# Substitutions in a nanobody designed against spheroidene monooxygenase

Target, spheroidene monooxygenase from Rhodobacterales: MQIVTLNLFRFDKASDKIWAFVMMGLARFRLKKIKNLEFWKLFGSGTGEGFTPIPNFGVYGVLCVWENENAARNALKNESLFKRYLSRASNTSTILMKPISSRGYWSGSQPFIPRKTNPEEFVAVLTRATIRWSKLRSFWSQAPDISDRIGRDKNVIFKIGLGEVPIRQQLTFSIWNNLEHMKKFAHHAGSHKDAIQKVRKGDWFSEELYARFNVVEVNGNFRDFNQKNRN

Starting nanobody (VHH, 121 residues): EVQLLESGGGLVQPGGSLRLSCAASGFDLSLYVMSWVRQAPGKGPEWVSGINAYSGKTYYADSVKGRFTISRDNSKNTLYLQMNSLRAEDTAVYYCARTLSANRSDEYDYRGQGTLVTVSS

In silico complex, binder last:
Amino acid sequence: MQIVTLNLFRFDKASDKIWAFVMMGLARFRLKKIKNLEFWKLFGSGTGEGFTPIPNFGVYGVLCVWENENAARNALKNESLFKRYLSRASNTSTILMKPISSRGYWSGSQPFIPRKTNPEEFVAVLTRATIRWSKLRSFWSQAPDISDRIGRDKNVIFKIGLGEVPIRQQLTFSIWNNLEHMKKFAHHAGSHKDAIQKVRKGDWFSEELYARFNVVEVNGNFRDFNQKNRN
Amino acid sequence: EVQLLESGGGLVQPGGSLRLSCAASGFDLSLYVMSWVRQAPGKGPEWVSGINAYSGKTYYADSVKGRFTISRDNSKNTLYLQMNSLRAEDTAVYYCARTLSANRSDEYDYRGQGTLVTVSS
């Protein structure tokens, strides 16, 4: 039974930030060798909780798709790569989740294998897109407004923006109280004629994926990533 | 099969101490978020303490902070709750559970039968 993990790491010391930045290039060599790891991605983040194109060199993420729960849990405990991230990070959060729906493609593949949903559990939503070169300005002009609408919903527990490739790729990850409320928010957002028309008329993405998950477990405190100490 | 077996409860005078144990079988306890949850007579469940899977970071309800200590022994696959300076309001059935989060969560996928702690003169 497939398990998806999202690790979020904050780094405060300059030496740790440099290390984390270098790992965006180097971690792939270790990730390729981890057994039962089916898919992985490395992310940086931006200012404004990841919803601006301005880099935040203090926040990084690692998404992994594991063959099963035991593989995920054993790797998080025992793999030297994750141990090194954990030892350098000032704050960490690890979210374990099971896919319940998936549409679209990520790097030409469909990494998630959906399972039956439990409507009473916390729901995580992942949207990921490769933005067309000609649409970058349009996309980034709207991203802060979309983040604000999501953040004002009382049933959104957490949200963050992440990117595999700066500016061109954006991943939005959010956690909601339950599936029914997430559907109501998505329906109301989809029924806002101006927003729907801008997205559909604009044809902003060359590739996109939308996935939903039931949250199995949270290690650490993801709320540490919602608001950064200003200045 | 996944099982959690609590023990160590009993009758103790106010100010006394008890150590609760939770023997886990069917899974490696160190890989999961674990918590102690208690239920006083006539009341709903109350989260008491939790411990993260990998980091081992611990969390406590304000009502027990400084008095209770959660720990685990991975070689024995056992979770512990050391309870010191016990008060009458600590009287409850204490449950060991695999919870969603180690921080203020009583949502669980597996829970033991519980062990009764009675604090009385």
């Amino acid at each position: 039974m497939q398990i998806v993990t999202l690790n979020l790491f904050r780094f405060d010391k300059a030496s740790d930030k440099i290390w984390a930045f270098v790992m965006m290039g180097l971690a792939r060599f270790r990730l390729k060798k981890i057994k039962n790891l089916e898919f992985w991605k490395l992310f940086g983040s931006g200012t404004g909780e990841g919803f601006t194109p301005i880099p935040n060199f203090g926040v990084y993420g690692v998404l992994c798709v594991w063959e099963n729960e035991n593989a995920a849990r054993n790797a998080l405990k025992n793999e030297s790569l994750f141990k090194r991230y954990l030892s350098r990070a000032s704050n960490t959060s690890t979210i374990l989740m099971k896919p319940i729906s998936s549409r679209g493609y990520w790097s030409g593949s469909q990494p998630f294998i959906p399972r039956k949903t439990n409507p009473e559990e916390f729901v995580a939503v992942l949207t990921r897109a490769t933005i067309r070169w000609s649409k970058l300005r349009s996309f980034w002009s709207q991203a802060p407004d979309i983040s604000d609408r999501i953040g004002r919903d009382k049933n959104v527990i957490f949200k963050i923006g992440l990117g595999e490739v700066p500016i061109r790729q954006q991943l939005t990850f959010s956690i909601w109280n339950n599936l029914e409320h997430m559907k109501k928010f998505a329906h109301h957002a989809g029924s806002h004629k101006d927003a729907i028309q801008k997205v559909r008329k604009g044809d902003w993405f060359s590739e996109e994926l939308y996935a939903r998950f039931n949250v199995v477990e949270v290690n650490g405190n993801f709320r540490d990533f919602n608001q950064k100490n200003r200045n | 099969e996944v099982q959690l077996l609590e023990s160590g409860g009993g009758l103790v005078q106010p100010g006394g101490s008890l150590r609760l144990s939770c023997a886990a079988s069917g899974f490696d306890l160190s890989l999961y978020v674990m918590s102690w949850v208690r239920q006083a007579p006539g009341k709903g469940p109350e989260w008491v303490s939790g411990i993260n899977a990998y980091s081992g970071k611990t969390y406590y309800a304000d009502s027990v902070k400084g008095r209770f200590t959660i720990s685990r022994d991975n070689s024995k696959n056992t979770l512990y709750l050391q309870m010191n300076s016990l008060r009458a309001e600590d009287t409850a059935v204490y449950y060991c559970a695999r919870t969603l989060s180690a921080n203020r969560s009583d949502e669980y996928d597996y829970r033991g039968q519980g062990t009764l702690v009675t604090v009385s003169s």

The target site comprises helical residues E69, R73, N74, L76, K77 and L86, strand residues T94, L96 and V215 to N219, and loop residues F122, G220 and N221. Numbering is sequential along each chain and follows no antibody scheme. All structures and binding outcomes are predictions, with no experimental measurements behind them. Each trial makes one substitution in the incumbent, the best design so far.

Trial 1. S30→F alters CDR1 of the starting design, which has no reliably modelled pose, so S30 has no assignable contacts. The variant's affinity is estimated to be lower than the incumbent's. Its placement is also uncertain, leaving no contacts to explain the loss, and S30 stays.

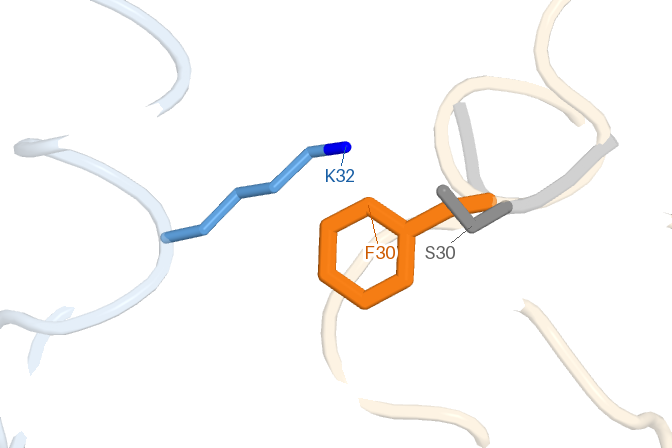
S30→F with target K32, showing the old side chain in gray, the new one in orange and the target residue in blue. Each close-up shows one of several predicted models, with close polar atoms joined by dashes; the text follows the consensus of the predictions, so the two can differ.

Trial 2. N103→L replaces a polar CDR3 residue whose contacts are likewise undefined. The variant is predicted to gain affinity and becomes the incumbent. The binder now adopts a defined pose, with L103 against target N221. Leucine is close to asparagine in size but cheaper to remove from water, which may favor this packing.

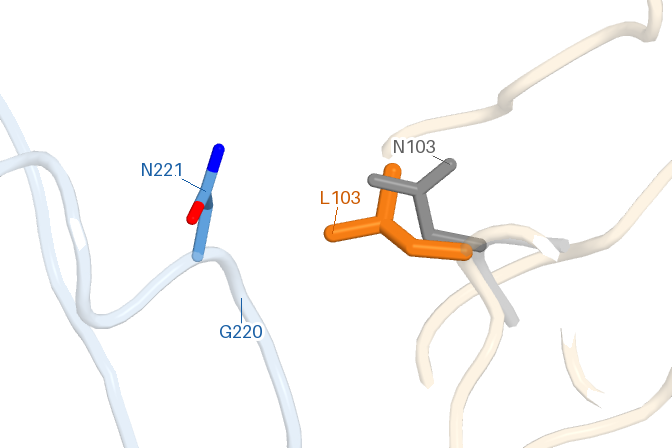
N103→L with target G220 and N221.

Trial 3. Y54→F removes the hydroxyl from a CDR2 ring that rests on target L76, K77 and N219. Owing to this substitution, the complex is expected to strengthen, and F54 is carried forward with L103. The ring keeps those neighbors and adds target R73 and T94, while the backbone of binder A53 gains a hydrogen bond to target K77. Without a hydroxyl to accommodate, the ring probably settles more closely between helix and strands.

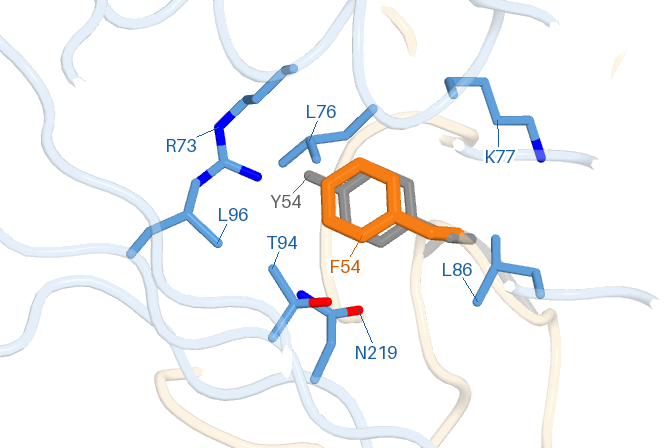
Y54→F with target R73, L76, K77, L86, T94, L96 and N219.

Trial 4. L100→V shortens a CDR3 residue that lies against target F122, V215, V216 and E217 and shares a backbone-to-backbone hydrogen bond with V218. The substitution is predicted to leave the binder far less able to bind, so L100 stays. No dependable pose remains. Valine branches nearer the backbone and may fail to fill the space that leucine occupies.

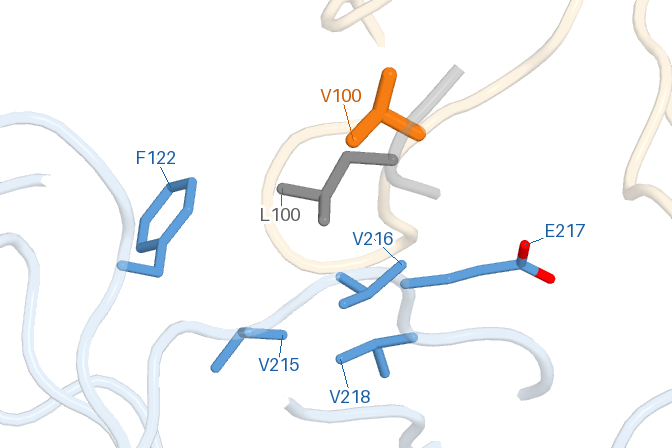
L100→V with target F122 and V215 to V218.

Trial 5. E107→L removes the charge from a CDR3 residue that only grazes target E120 and F122. If it is applied, binding is expected to go down, and E107 is retained. Both L107 and binder R104 pack against target F122 in the variant, so the added contacts do not account for the loss. The glutamate may help by suiting a solvent-exposed position or by supporting the loop's shape.

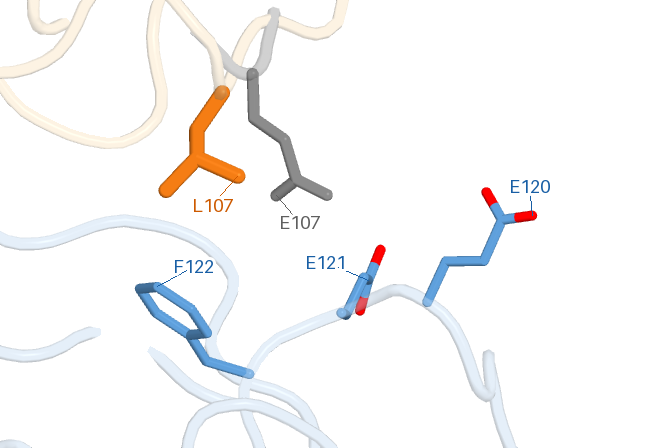
E107→L with target E120, E121 and F122.

Trial 6. Y32→N puts a small amide in place of a CDR1 ring that leans on target R73. When binding is computed, the result is a large loss relative to the incumbent, which stands. The variant cannot be placed on the target with confidence. An aromatic ring offers arginine a broad surface, possibly with cation–π attraction, that asparagine is unlikely to replace.

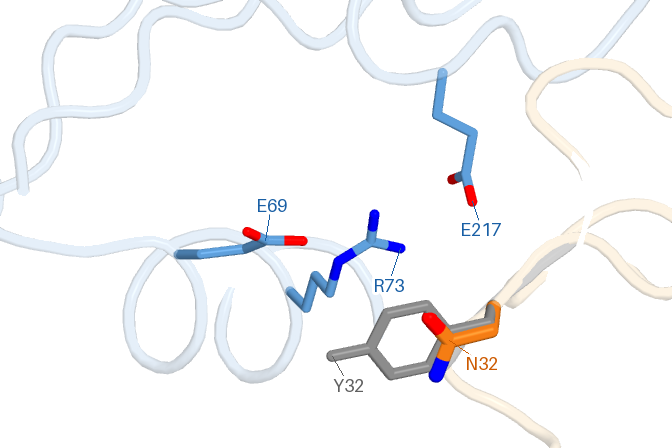
Y32→N with target E69, R73 and E217.

Trial 7. Y32→K exchanges the same ring on target R73 for a flexible, positively charged chain. Affinity is estimated to be far lower than the incumbent's, and Y32 is kept. Again no clear pose emerges. Repulsion from R73 may contribute, but loss of the ring is the simpler explanation because it also covers neutral asparagine.

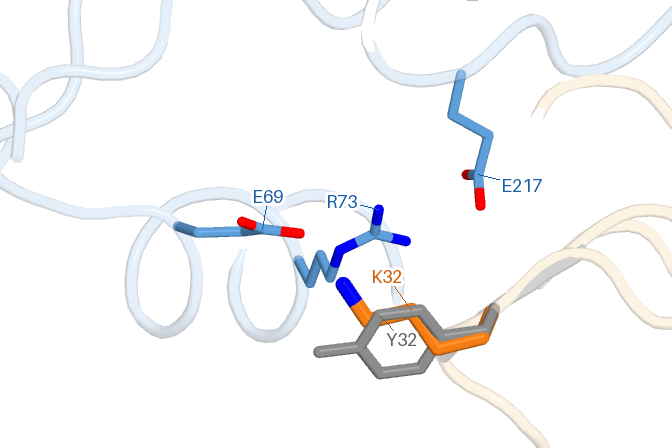
Y32→K with target E69, R73 and E217.

Trial 8. V33→K changes a CDR1 residue that packs against target E217 and N219 and hydrogen-bonds to E217 through its backbone. The variant is predicted to lose much of its affinity and is dropped. Its binding mode is unresolved. Although lysine could in principle pair with E217, its long, charged chain probably fits poorly where the compact valine sits.

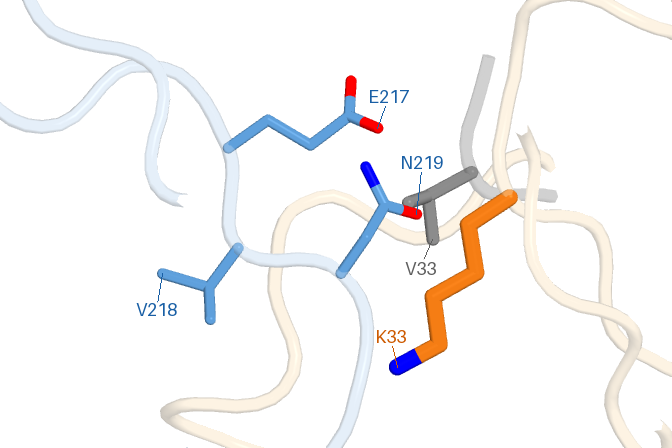
V33→K with target E217, V218 and N219.

Trial 9. V33→L keeps the side chain on target E217 and N219 hydrophobic but adds a carbon and moves the branch point. With this change, the modelled complex weakens sharply, and the incumbent is unchanged. The variant has no settled pose. Hydrophobic character alone appears insufficient here, which suggests a constraint on size or shape.

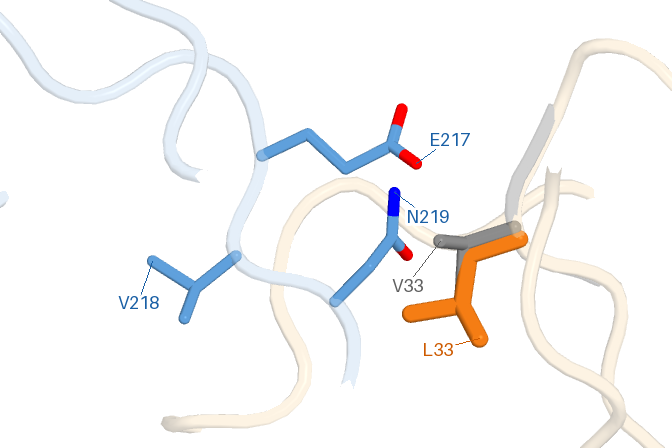
V33→L with target E217, V218 and N219.

Trial 10. V33→A trims the side chain touching target E217 and N219 to a methyl group. This is expected to leave the binder much less able to bind, and V33 stays. The pose is again undefined. Since smaller, larger and charged replacements all fare badly, the position probably depends on valine's particular volume and β-branched shape.

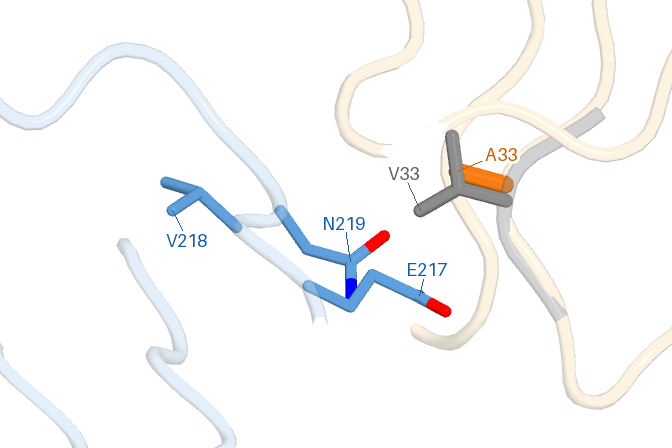
V33→A with target E217, V218 and N219.

Trial 11. L100→R introduces a long, charged side chain where leucine contacts target F122 and V215 to E217 and bonds to the V218 backbone. If it is applied, predicted binding falls steeply, so leucine is retained. No reliable complex is obtained, despite the possibility of pairing with E217. Together with L100→V, this suggests that the largely nonpolar patch needs both leucine's reach and its lack of charge.

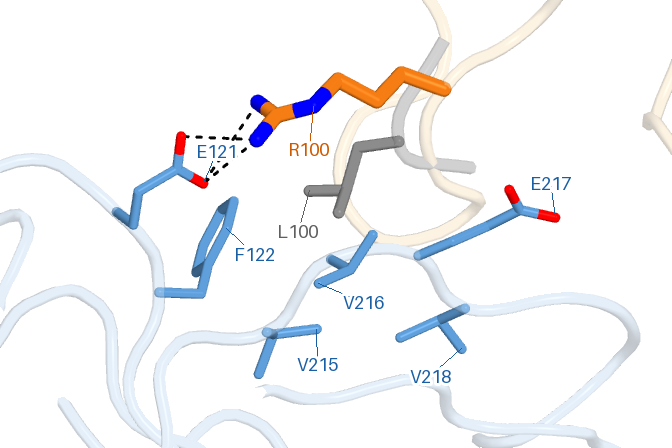
L100→R with target E121, F122 and V215 to V218.

Trial 12. A53→R enlarges a CDR2 residue whose backbone hydrogen-bonds to target K77 and N219. The computed result for binding is a large loss relative to the incumbent, and A53 remains. The variant finds no well-defined position on the target. A backbone held so near both helix and strand probably leaves little room for arginine, and the positive charges of target R73 and K77 may also oppose it.

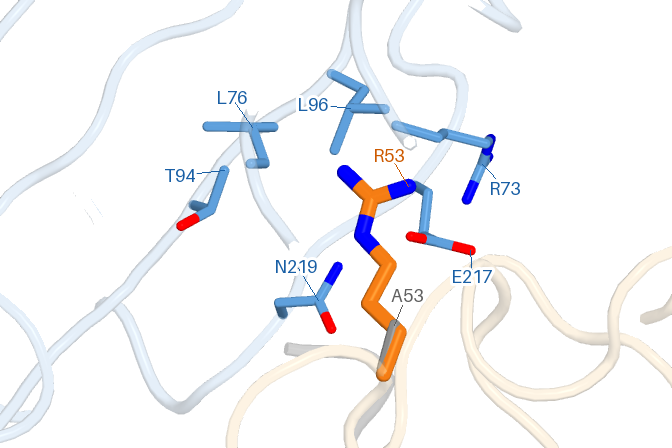
A53→R with target R73, L76, T94, L96, E217 and N219.

Trial 13. N52→D adds a negative charge, with little change in shape, to a CDR2 residue that touches target N219 and hydrogen-bonds to the G220 backbone. Affinity is estimated to be far higher than the incumbent's, and D52 is carried forward with F54 and L103. Aspartate makes the same contacts, so these do not explain the gain. Its carboxylate may accept a stronger hydrogen bond from the backbone, or complement the site's basic residues at longer range.

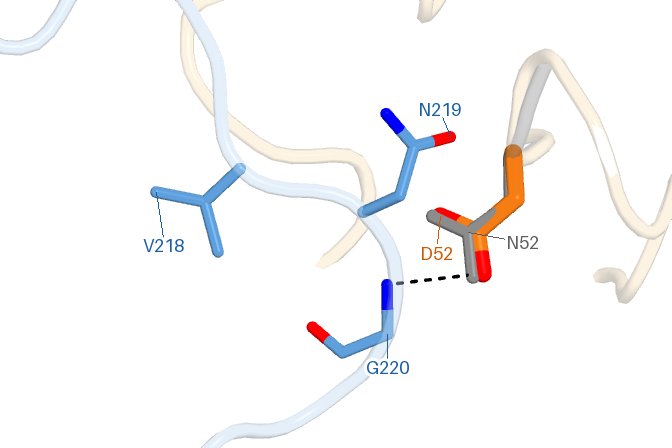
N52→D with target V218, N219 and G220.

Trial 14. S30→R places a large, basic side chain at a CDR1 position in only marginal contact with target K77. The variant is predicted to lose affinity by a wide margin and is not kept. Its pose is no longer dependable. Repulsion from K77 is plausible, although the earlier loss with S30→F, in the starting design, suggests that bulk may also be unfavorable.

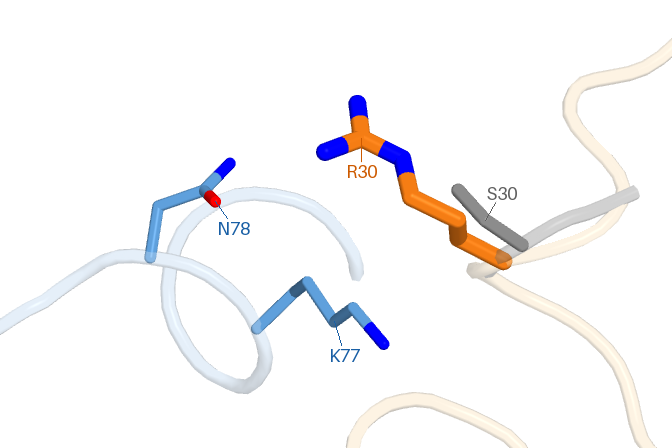
S30→R with target K77 and N78.

The best design overall carries N52→D, Y54→F and N103→L. It is predicted to bind far better than the starting design, and its interface is modelled with confidence.

Final sequence: EVQLLESGGGLVQPGGSLRLSCAASGFDLSLYVMSWVRQAPGKGPEWVSGIDAFSGKTYYADSVKGRFTISRDNSKNTLYLQMNSLRAEDTAVYYCARTLSALRSDEYDYRGQGTLVTVSS

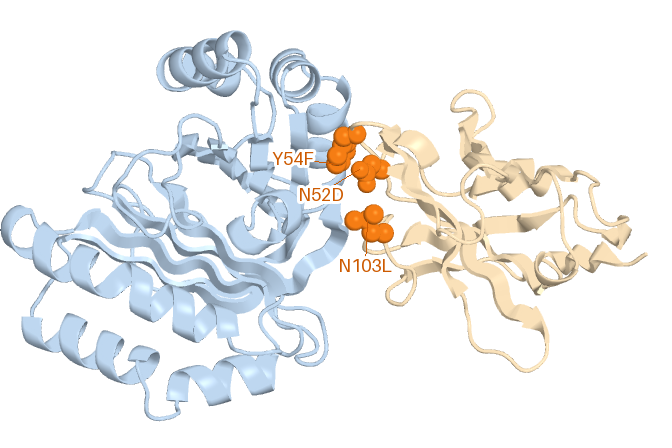
The whole final complex, with the target in pale blue, the binder in pale orange and the side chains changed by N52→D, Y54→F and N103→L as orange spheres.

The predictions favor a binder that spans the target's V215 to N221 segment and the helix bearing R73 and K77. Along the strand, they favor closely fitting aliphatic residues that also make backbone hydrogen bonds: leucine at binder position 100 and valine at 33. At the adjoining loop, they favor aspartate at binder position 52, bonded to the target G220 backbone, and leucine at 103, against target N221.

On the helix side, the preferred binder residues are an aromatic Y32 on target R73, a small A53, and a hydroxyl-free F54 among target R73, L76, K77, L96 and N219. Binder L31 also contacts this helix, and framework R72 lies near the like-charged target K77, but neither position is tested.

The predictions argue against resizing binder V33, shortening L100, removing the Y32 ring, adding bulk at S30 or replacing E107 with leucine. They also disfavor lysine or arginine wherever one is tried, at binder positions 30, 32, 33, 53 and 100, even beside the target's acidic E217.